Minibinder variants against a flavodoxin-like domain protein

The target is a flavodoxin-like domain-containing protein. Its site is a largely nonpolar helical stretch, with an arginine near each end and loops alongside.

Target sequence: MNRAVVYYSLSGNTKEAAKVIARKLGAKIFEIDLVKPLPKNTVRQMIVGGMQSTFGRRPKIKGVPDNIDYYDEIILGMPVWAGMPASPVNTFIKNYGVADKIDAVFTFSGGGDNDRCLLQLSKSLKNLKNQVALADRNSNAAKDNQEKLEKFVMSIK

The starting design, a helical minibinder of 64 residues: SEIERKLRFFARELKRLSKGYSREERRRTAEEIARDFYHPLEESYGAPLTPEEVRRKFLALVFS

Modelled complex:
């Protein structure tokens, strides 16, 4: 089983979880990012990012390895922006021929909810088996992150 | 309508995320976002609304 963790992170929450997941699974880890950055204003950034995902926009991204097809399973990590997957994730899902290999996702949001985000993702990720909704480190819900993450990793193994 | 639903959803999210903004700052941000909306709406639904109609509708939702 050749596993990769692919993630987009703005504030570092998703990146830290991605490192833990990759270490525990023995998976390769890849960070993706936008070629053209979103607005620096955080509120506009989150709205524009969420809107791009909702409308199916596919902004150019970087960081996807040339050998992404080598991996049998992709674990995909993202922040939730305005209830939607962060926009770089939409490009990865739609443009790299990997949608059928993405069978696990992990999300970060302020409150630790991802219901709308999962609904949007399920339109493209037909083989999704495992998911976990984590909360940003400044949220009270973040106290449950470690237990949720451990359960998520065990479900994949 | 789907368009109105999307405008209402993102107006609500902007209001929630901009609680600490002054009225002027929220208006400026909303106007920038309304411009960002126009091309996705045009691509998804054709041109059912002009840029000014999108701006007017979105701002009305944000400041309602």

At the start, the binder's first helix lays Phe10 among target Ile47, Gly50, Met51, Thr54 and Ala82. Its second helix sets Ile33 against target Arg44 and Ile47, and Phe37 against Met51 and Phe55, while binder Glu32 and Asp36 form salt bridges with Arg44. All structures and binding changes here come from computation on predicted interfaces, and none is measured. Each variant is built on the running best and compared with it.

Under Lys6Asp/Pro40Phe, the predicted interface becomes neither stronger nor weaker. Binder Lys6 rests on target Thr54 and Phe55, whereas the shorter Asp only grazes Thr54. Phe40 keeps the proline's contact with target Phe55 and adds Val48, Met51, Gln52 and Arg57. A gain there may offset a loss at position 6. The starting design stays.

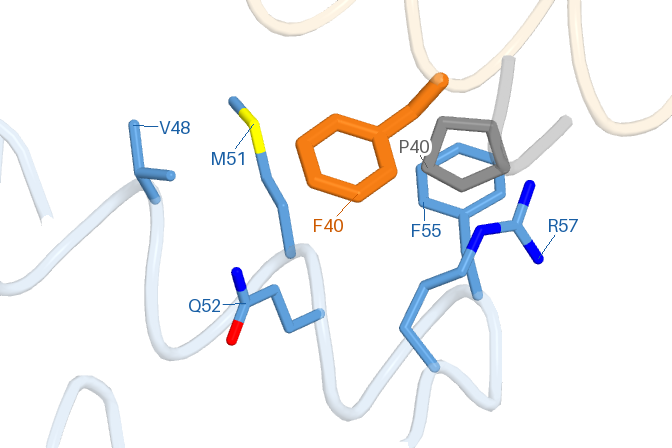
Pro40Phe beside target Met51, Phe55 and Arg57, with the old side chain gray, the new one orange and target residues blue. Each close-up shows one of several predicted models, with close polar atoms joined by dashes; some don't hold up in repeat predictions, and the text doesn't count them.

Predicted binding after Glu32Met/Ile33Met deteriorates sharply. In the running best, binder Glu32 pairs with target Arg44, and Ile33 lies against Arg44 and Ile47. Methionine offers neither the charge of the first nor the compact, branched shape of the second. Either loss could matter, but the variant has no reliable placement to inspect.

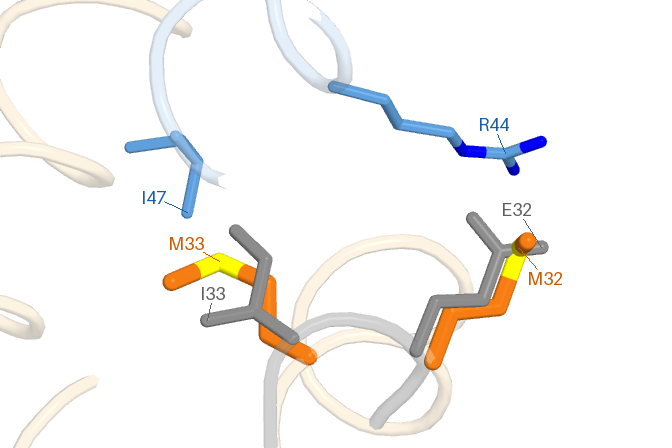
Glu32Met/Ile33Met with target Arg44 and Ile47.

With Lys6His/Phe9His, affinity is expected to decrease. Binder His6 holds target Phe55 but lets go of Thr54, and His9 loses the phenylalanine's contacts with target Ala82 and Arg116. Binder Phe10 and Glu13 also leave Ala82, suggesting that the first helix loosens from this loop.

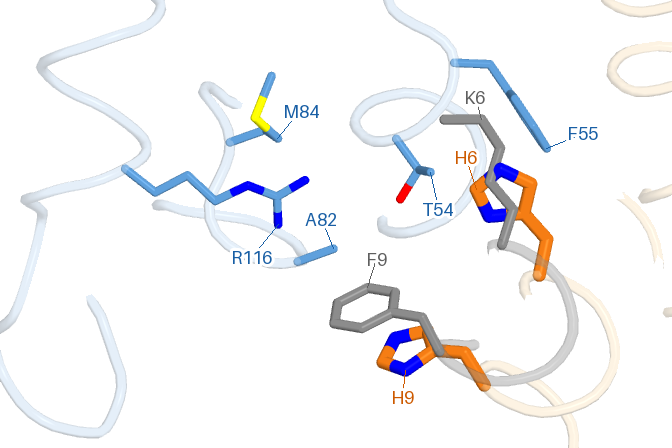
Lys6His/Phe9His with target Thr54, Phe55, Ala82 and Arg116.

Under Glu13Gly/Tyr21Arg, the modelled interface becomes weaker. Binder position 13 gives up target Ala82 and only brushes Ile47. Arg21 replaces neither the tyrosine's hydrogen bond to target Asn41 nor its packing against Val43, and the binder shifts on the site. Glycine may also make the first helix less stable.

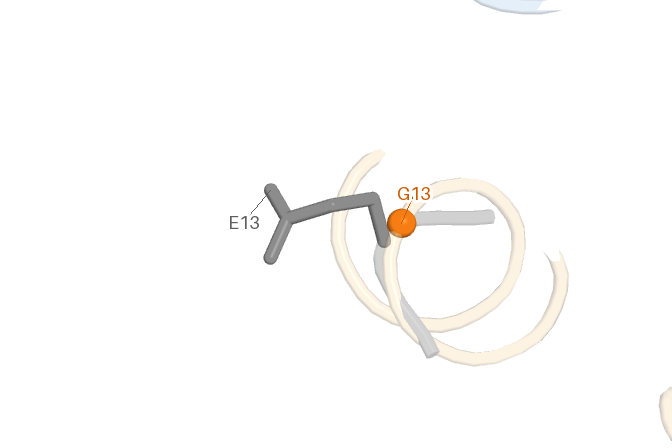
Glu13Gly, with the old binder laid onto the new pose and no target residue near enough to draw.

Computed binding after Ile33Met/Ser44Gly falls steeply, and no dependable bound arrangement emerges. Binder Ser44 only skims target Phe55 beforehand, while Ile33 sits against target Arg44 and Ile47. The recurrence of Met33 casts suspicion on that flexible side chain, although a glycine within the second helix could also be costly.

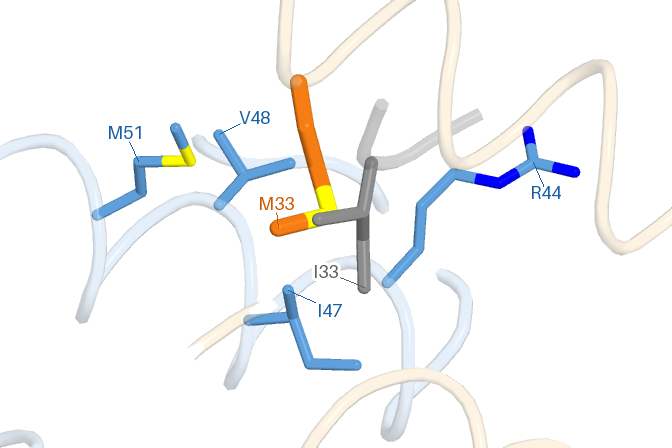
Ile33Met among target Arg44, Ile47, Val48 and Met51.

With Leu14Pro/Phe37Leu/Glu43Gln, predicted affinity drops a long way, and the binder cannot be placed with confidence. The swaps remove the ring that covers target Met51 and Phe55 and the charge that pairs with Arg57. Binder Leu14 hardly reaches target Val43 and Ile47, but proline there could kink the first helix. These possible causes cannot be separated.

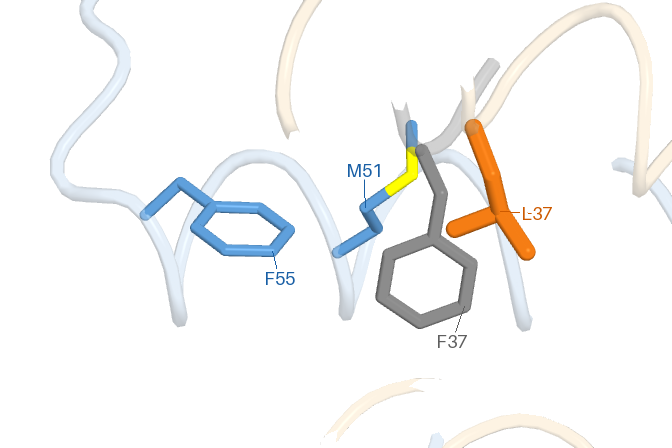
Phe37Leu with target Met51 and Phe55.

Under Phe10His/Thr29Val, the predicted interface becomes stronger. Binder His10 gives up target Ile47 and Ala82, stays against Gly50, Met51 and Thr54, and adds a hydrogen bond to Thr54. A ring that both packs and offers a polar partner plausibly suits this spot. Val29, like the threonine before it, makes only glancing contact near target Arg44, though its share is not isolated. Both swaps enter the running best.

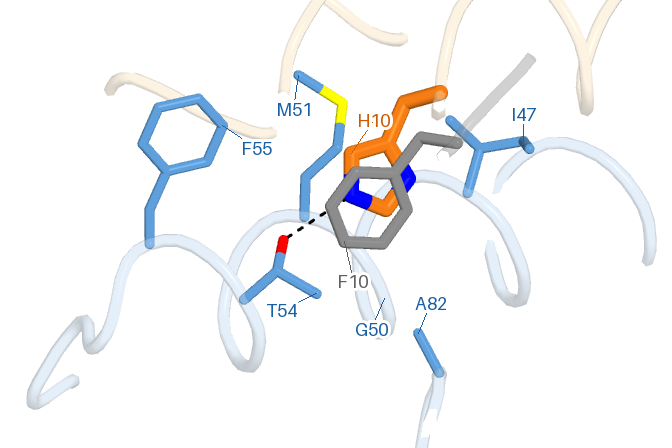
Phe10His among target Ile47, Gly50, Met51 and Thr54.

Modelled binding after Lys6Phe/Ile33Thr/Glu42Ala deteriorates greatly. Binder Lys6 by now donates a hydrogen bond to the backbone of target Thr54. Phe6 cannot, and lies on Met51 and Phe55. Thr33 retains target Ile47 but loses Arg44 and Val48, and Ala42 drops a faint contact with Arg57. The binder moves and its His10 leaves target Gly50 and Met51, perhaps displaced by the new ring.

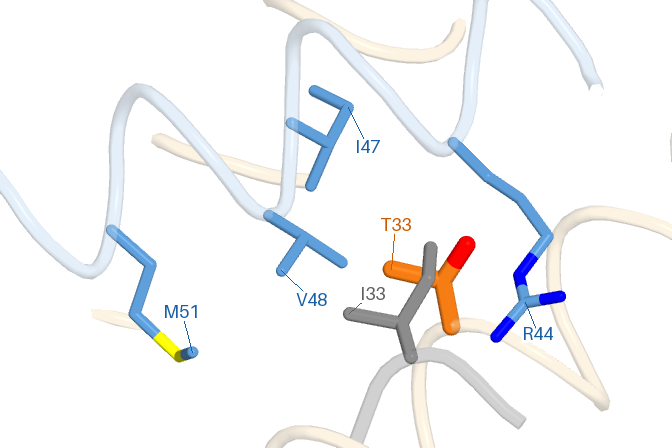
Ile33Thr with target Arg44, Ile47, Val48 and Met51.

In the event of Leu7His/Glu42Arg/Tyr45Ile, affinity is expected to decrease sharply. Binder Leu7 and Tyr45 both lean on target Phe55, and neither replacement holds a contact. Arg42 is also unengaged, and puts a positive charge where glutamate was just within reach of target Arg57. The binder shifts, breaking the salt bridge from its Asp36 to target Arg44.

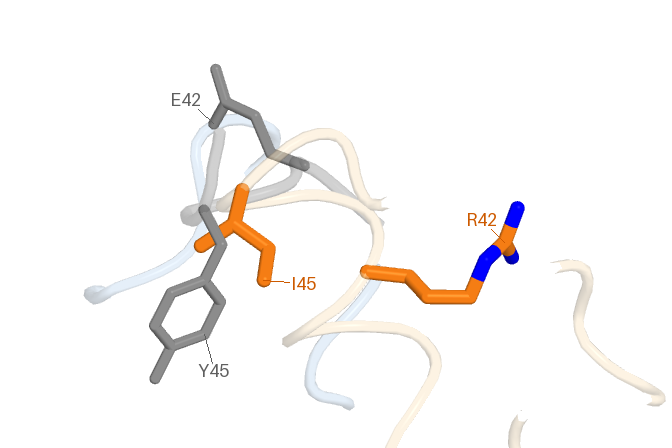
Glu42Arg/Tyr45Ile, with the old binder laid onto the new pose and no target residue near enough to draw.

Under Ile33Trp/Tyr45Arg, the computed interface becomes much weaker, with no trustworthy pose. Binder Ile33 fits against target Arg44, Ile47 and Val48, where tryptophan is probably too bulky. Arg45 removes an aromatic partner of target Phe55 and adds positive charge toward the Arg57 end of the site.

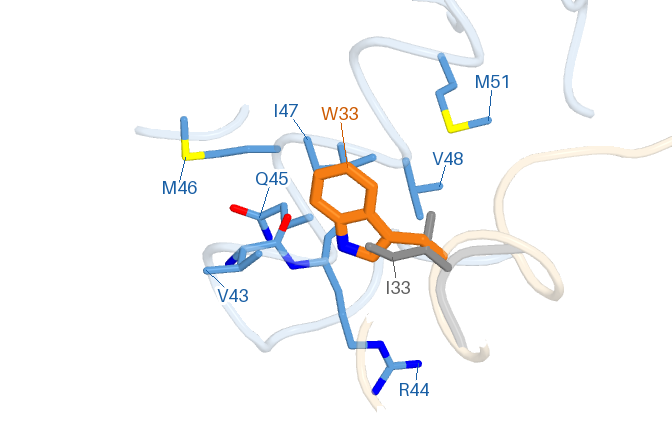
Ile33Trp laid onto the earlier design's pose, near target Arg44, Ile47, Val48 and Met51.

Predicted binding after His10Phe/Asp36Tyr is far poorer, and the binder's position is uncertain. The swaps remove the groups that hydrogen-bond to target Thr54 and, from position 36, pair with Arg44. Since the starting design docks with Phe10, the large, neutral Tyr36 is the likelier reason for the lost pose.

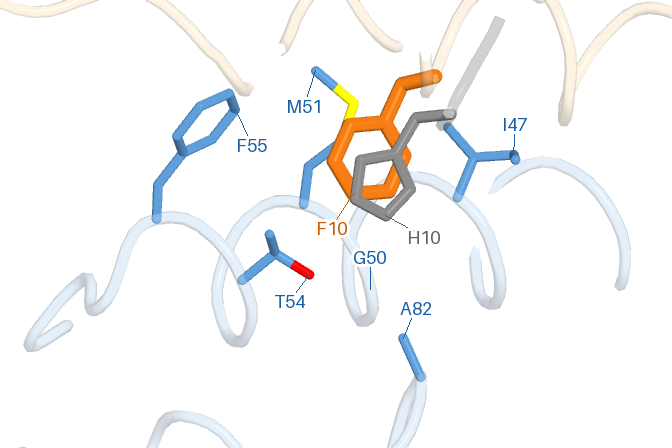
His10Phe among target Ile47, Gly50, Met51 and Thr54.

With Glu13Val/Leu14Arg, affinity is predicted to fall heavily, again without a reliable complex. In the running best, binder Leu14 rests against target Ile47, which Glu13 only just reaches. Arginine would push a long, charged side chain into that nonpolar contact, a likely source of the loss. Valine is also a poorer helix former than glutamate and may add to the cost.

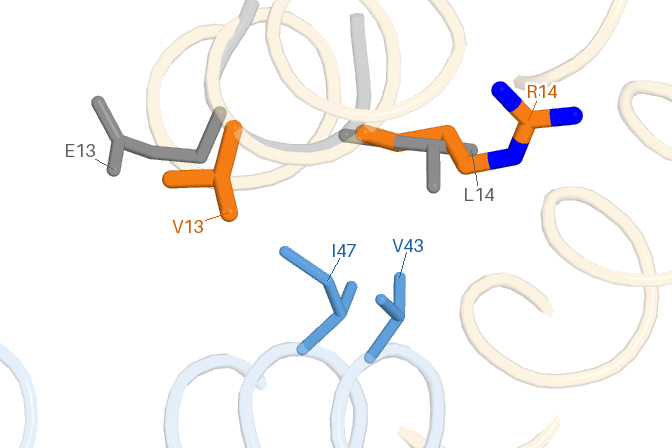
Glu13Val/Leu14Arg laid onto the earlier design's pose, near target Val43 and Ile47.

Under Leu7Gln/Glu43Asn, the modelled interface becomes far weaker, and the binder finds no settled position. Binder Leu7 offers target Phe55 a nonpolar surface that glutamine would match poorly. Glu43 only brushes target Arg57 and Arg58, though its charge may attract them at a distance. These modest contacts do not fully explain so large a drop.

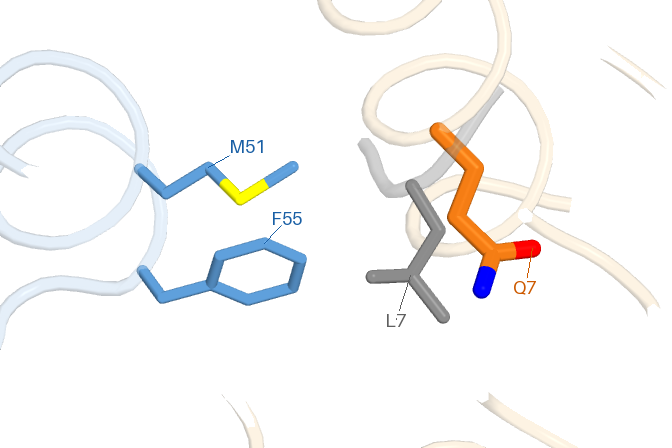
Leu7Gln with target Met51 and Phe55.

Computed binding after Glu32Phe/Arg35Gln/Asp36Val deteriorates severely, leaving the bound arrangement in doubt. Binder Glu32 and Asp36 both form salt bridges with target Arg44, while Arg35 has no lasting contact with the target. Replacing both acids with nonpolar side chains takes away the arginine's charged partners, which probably matters more than the swap at position 35.

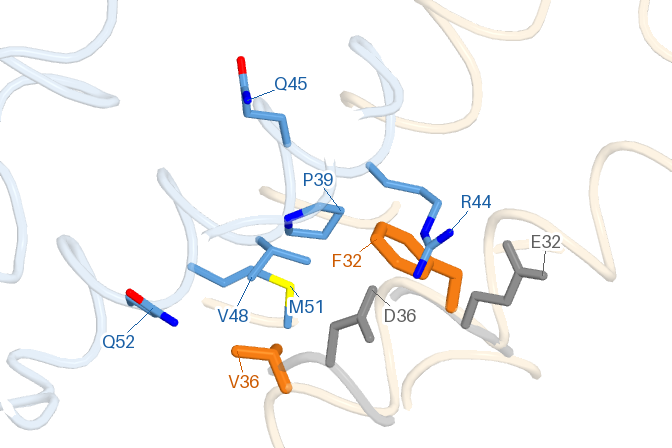
Glu32Phe/Asp36Val laid onto the earlier design's pose, near target Pro39, Arg44, Gln45 and Val48.

In the event of Arg26Ala/Pro40Ile, affinity is expected to increase. Binder Pro40 no longer holds any steady contact in the running best, whereas Ile40 reaches target Met51, Phe55 and Arg57. Isoleucine plausibly fills the space over this mostly nonpolar patch, and it sits more easily within a helix than proline. Binder Ser44 gains a hydrogen bond to target Arg57, Ile33 trades target Val48 for Met51, and Leu7 comes off Phe55. Position 26 stays clear of the target before and after, so Ile40 is the likelier contributor, although it is not tested alone. Both swaps are carried forward.

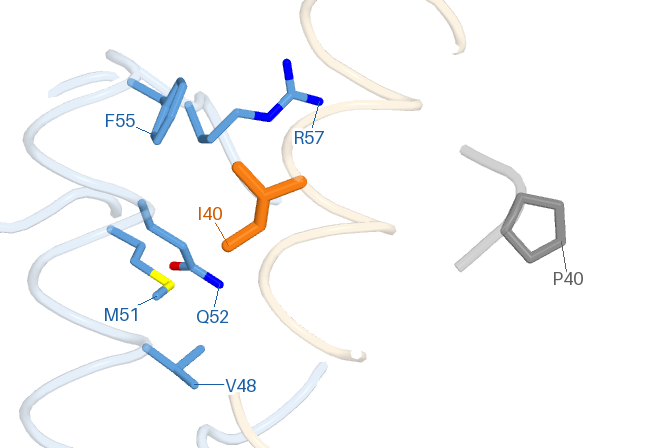
Pro40Ile near target Met51, Phe55 and Arg57, with the old binder laid onto the new pose.

Under Lys6Met/Glu13Gly/Tyr45Glu, the predicted interface becomes weaker. Binder Met6 lies along target Thr54 and Phe55 but cannot make the lysine's hydrogen bond to the Thr54 backbone. Glu45 loses the tyrosine's hold on target Phe55, and binder His10 no longer packs against Thr54. Position 13 grazes target Ile47 either way, so any cost of glycine there probably comes from a more flexible helix.

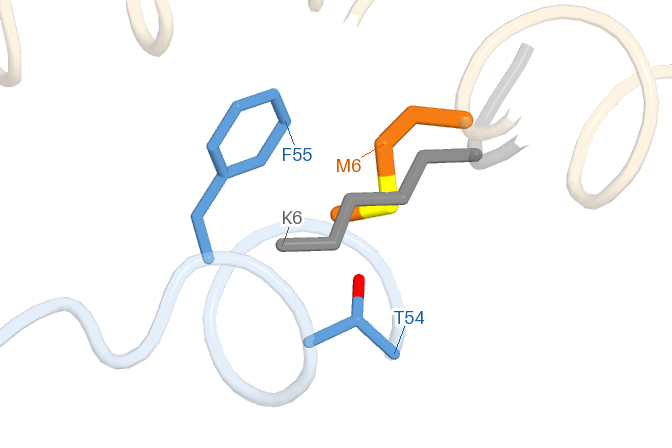
Lys6Met with target Thr54 and Phe55.

Modelled binding after Tyr21Ile/Ile33Phe is much poorer. In the binder's loop, Ile21 fails to replace the tyrosine against target Val43. Phe33, though larger than isoleucine, keeps only target Ile47 and loses Arg44 and Met51, and binder Glu32 also stops packing against Arg44. The ring may fit badly between the helices, as suspected for tryptophan, but the loop swap could share the blame.

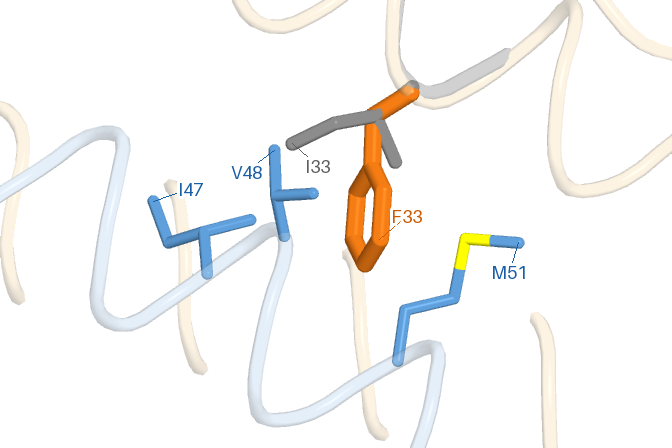
Ile33Phe near target Ile47, Val48 and Met51, with the old binder laid onto the new pose.

With Glu32Gln/Asp36Glu, predicted affinity stays about where it is. At this stage binder Glu32 lies against target Arg44 without a salt bridge, and the similarly shaped glutamine does the same. Glu36 keeps the aspartate's contact with target Val48 but not its salt bridge to Arg44. That exact pairing seems dispensable when both positions stay polar and one negative charge remains nearby. The running best is unchanged.

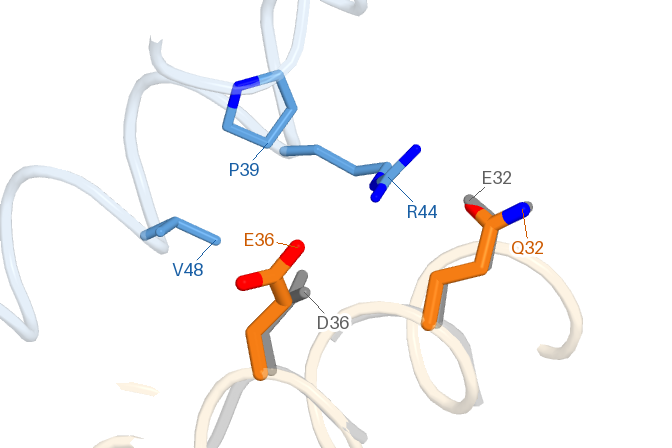
Glu32Gln/Asp36Glu with target Pro39, Arg44 and Val48.

Under Phe9Tyr/Glu13Ala/Ile33Thr, the computed interface becomes stronger. Binder Tyr9 keeps the phenylalanine's place on target Ala82, and Ala13 skims Ile47 as the glutamate does. Thr33 holds target Ile47 but gives up Arg44 and Met51. Elsewhere, binder Ser44 settles against target Phe55, while Lys6 loses its hydrogen bond to the Thr54 backbone. These contacts do not readily explain the gain. Alanine may steady the first helix, and threonine keeps isoleucine's branched shape in a smaller side chain. Thr33 also appears in the much weaker Lys6Phe/Ile33Thr/Glu42Ala prediction, which suggests that the accompanying swaps or the surrounding design account for the difference. All three swaps are kept.

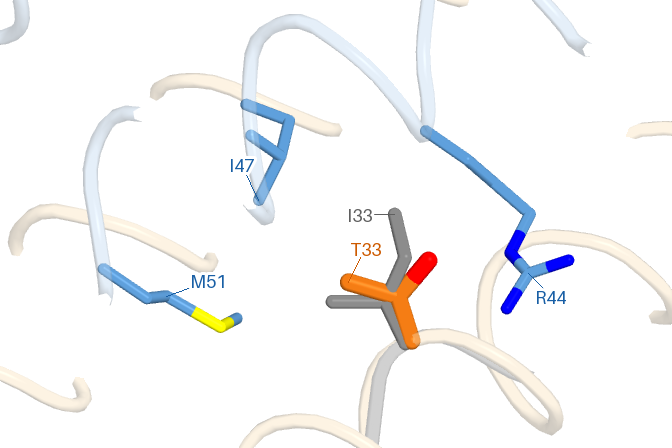
Ile33Thr with target Arg44, Ile47 and Met51.

The best design overall combines Phe9Tyr/Phe10His/Glu13Ala/Arg26Ala/Thr29Val/Ile33Thr/Pro40Ile. Its predicted binding is far better than that of the start, and its interface is modelled with confidence.

Final sequence: SEIERKLRYHARALKRLSKGYSREEARRVAEETARDFYHILEESYGAPLTPEEVRRKFLALVFS

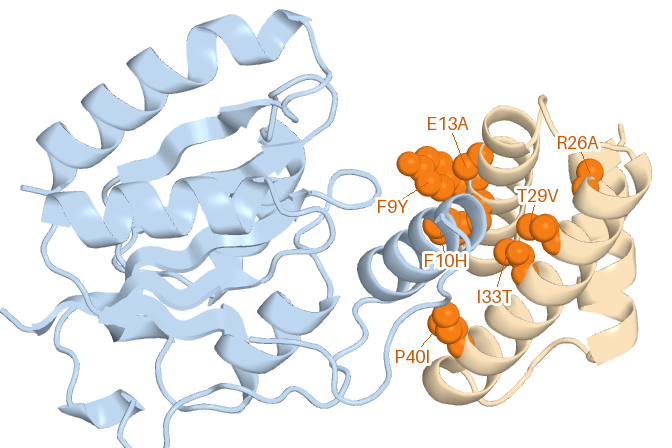
The whole final complex, with the target pale blue, the binder pale orange and the side chains that differ from the start as orange spheres.

The predictions favor a binder that covers the target's nonpolar helix and meets its edges with polar groups, though every preference is inferred from swaps made in combination. Around target Met51 and Phe55, they favor hydrophobic and aromatic side chains: binder Phe37, Ile40, Leu41 and Tyr45, with Phe58 joining from the third helix. Toward the other end, binder Leu14, Leu17 and Tyr21 cover target Val43, Met46 and Ile47. Near target Thr54, the favored choices are a ring that can hydrogen-bond at binder position 10 and the long lysine at 6, with phenylalanine or tyrosine at 9 against target Ala82. Binder position 33 does best with a compact, branched residue, isoleucine or threonine, on target Ile47. The flanking arginines are best met by acidic or polar partners, binder positions 32 and 36 for target Arg44, and 43 and 44 for target Arg57.

The predictions disfavor variants with methionine or an aromatic ring at binder position 33, nonpolar or aromatic replacements for the acids at 32 and 36, or charges in place of the packing residues at 14, 21 and 45. They also argue against a polar residue in place of Leu7, and against adding glycine or proline within the two helices that carry the interface.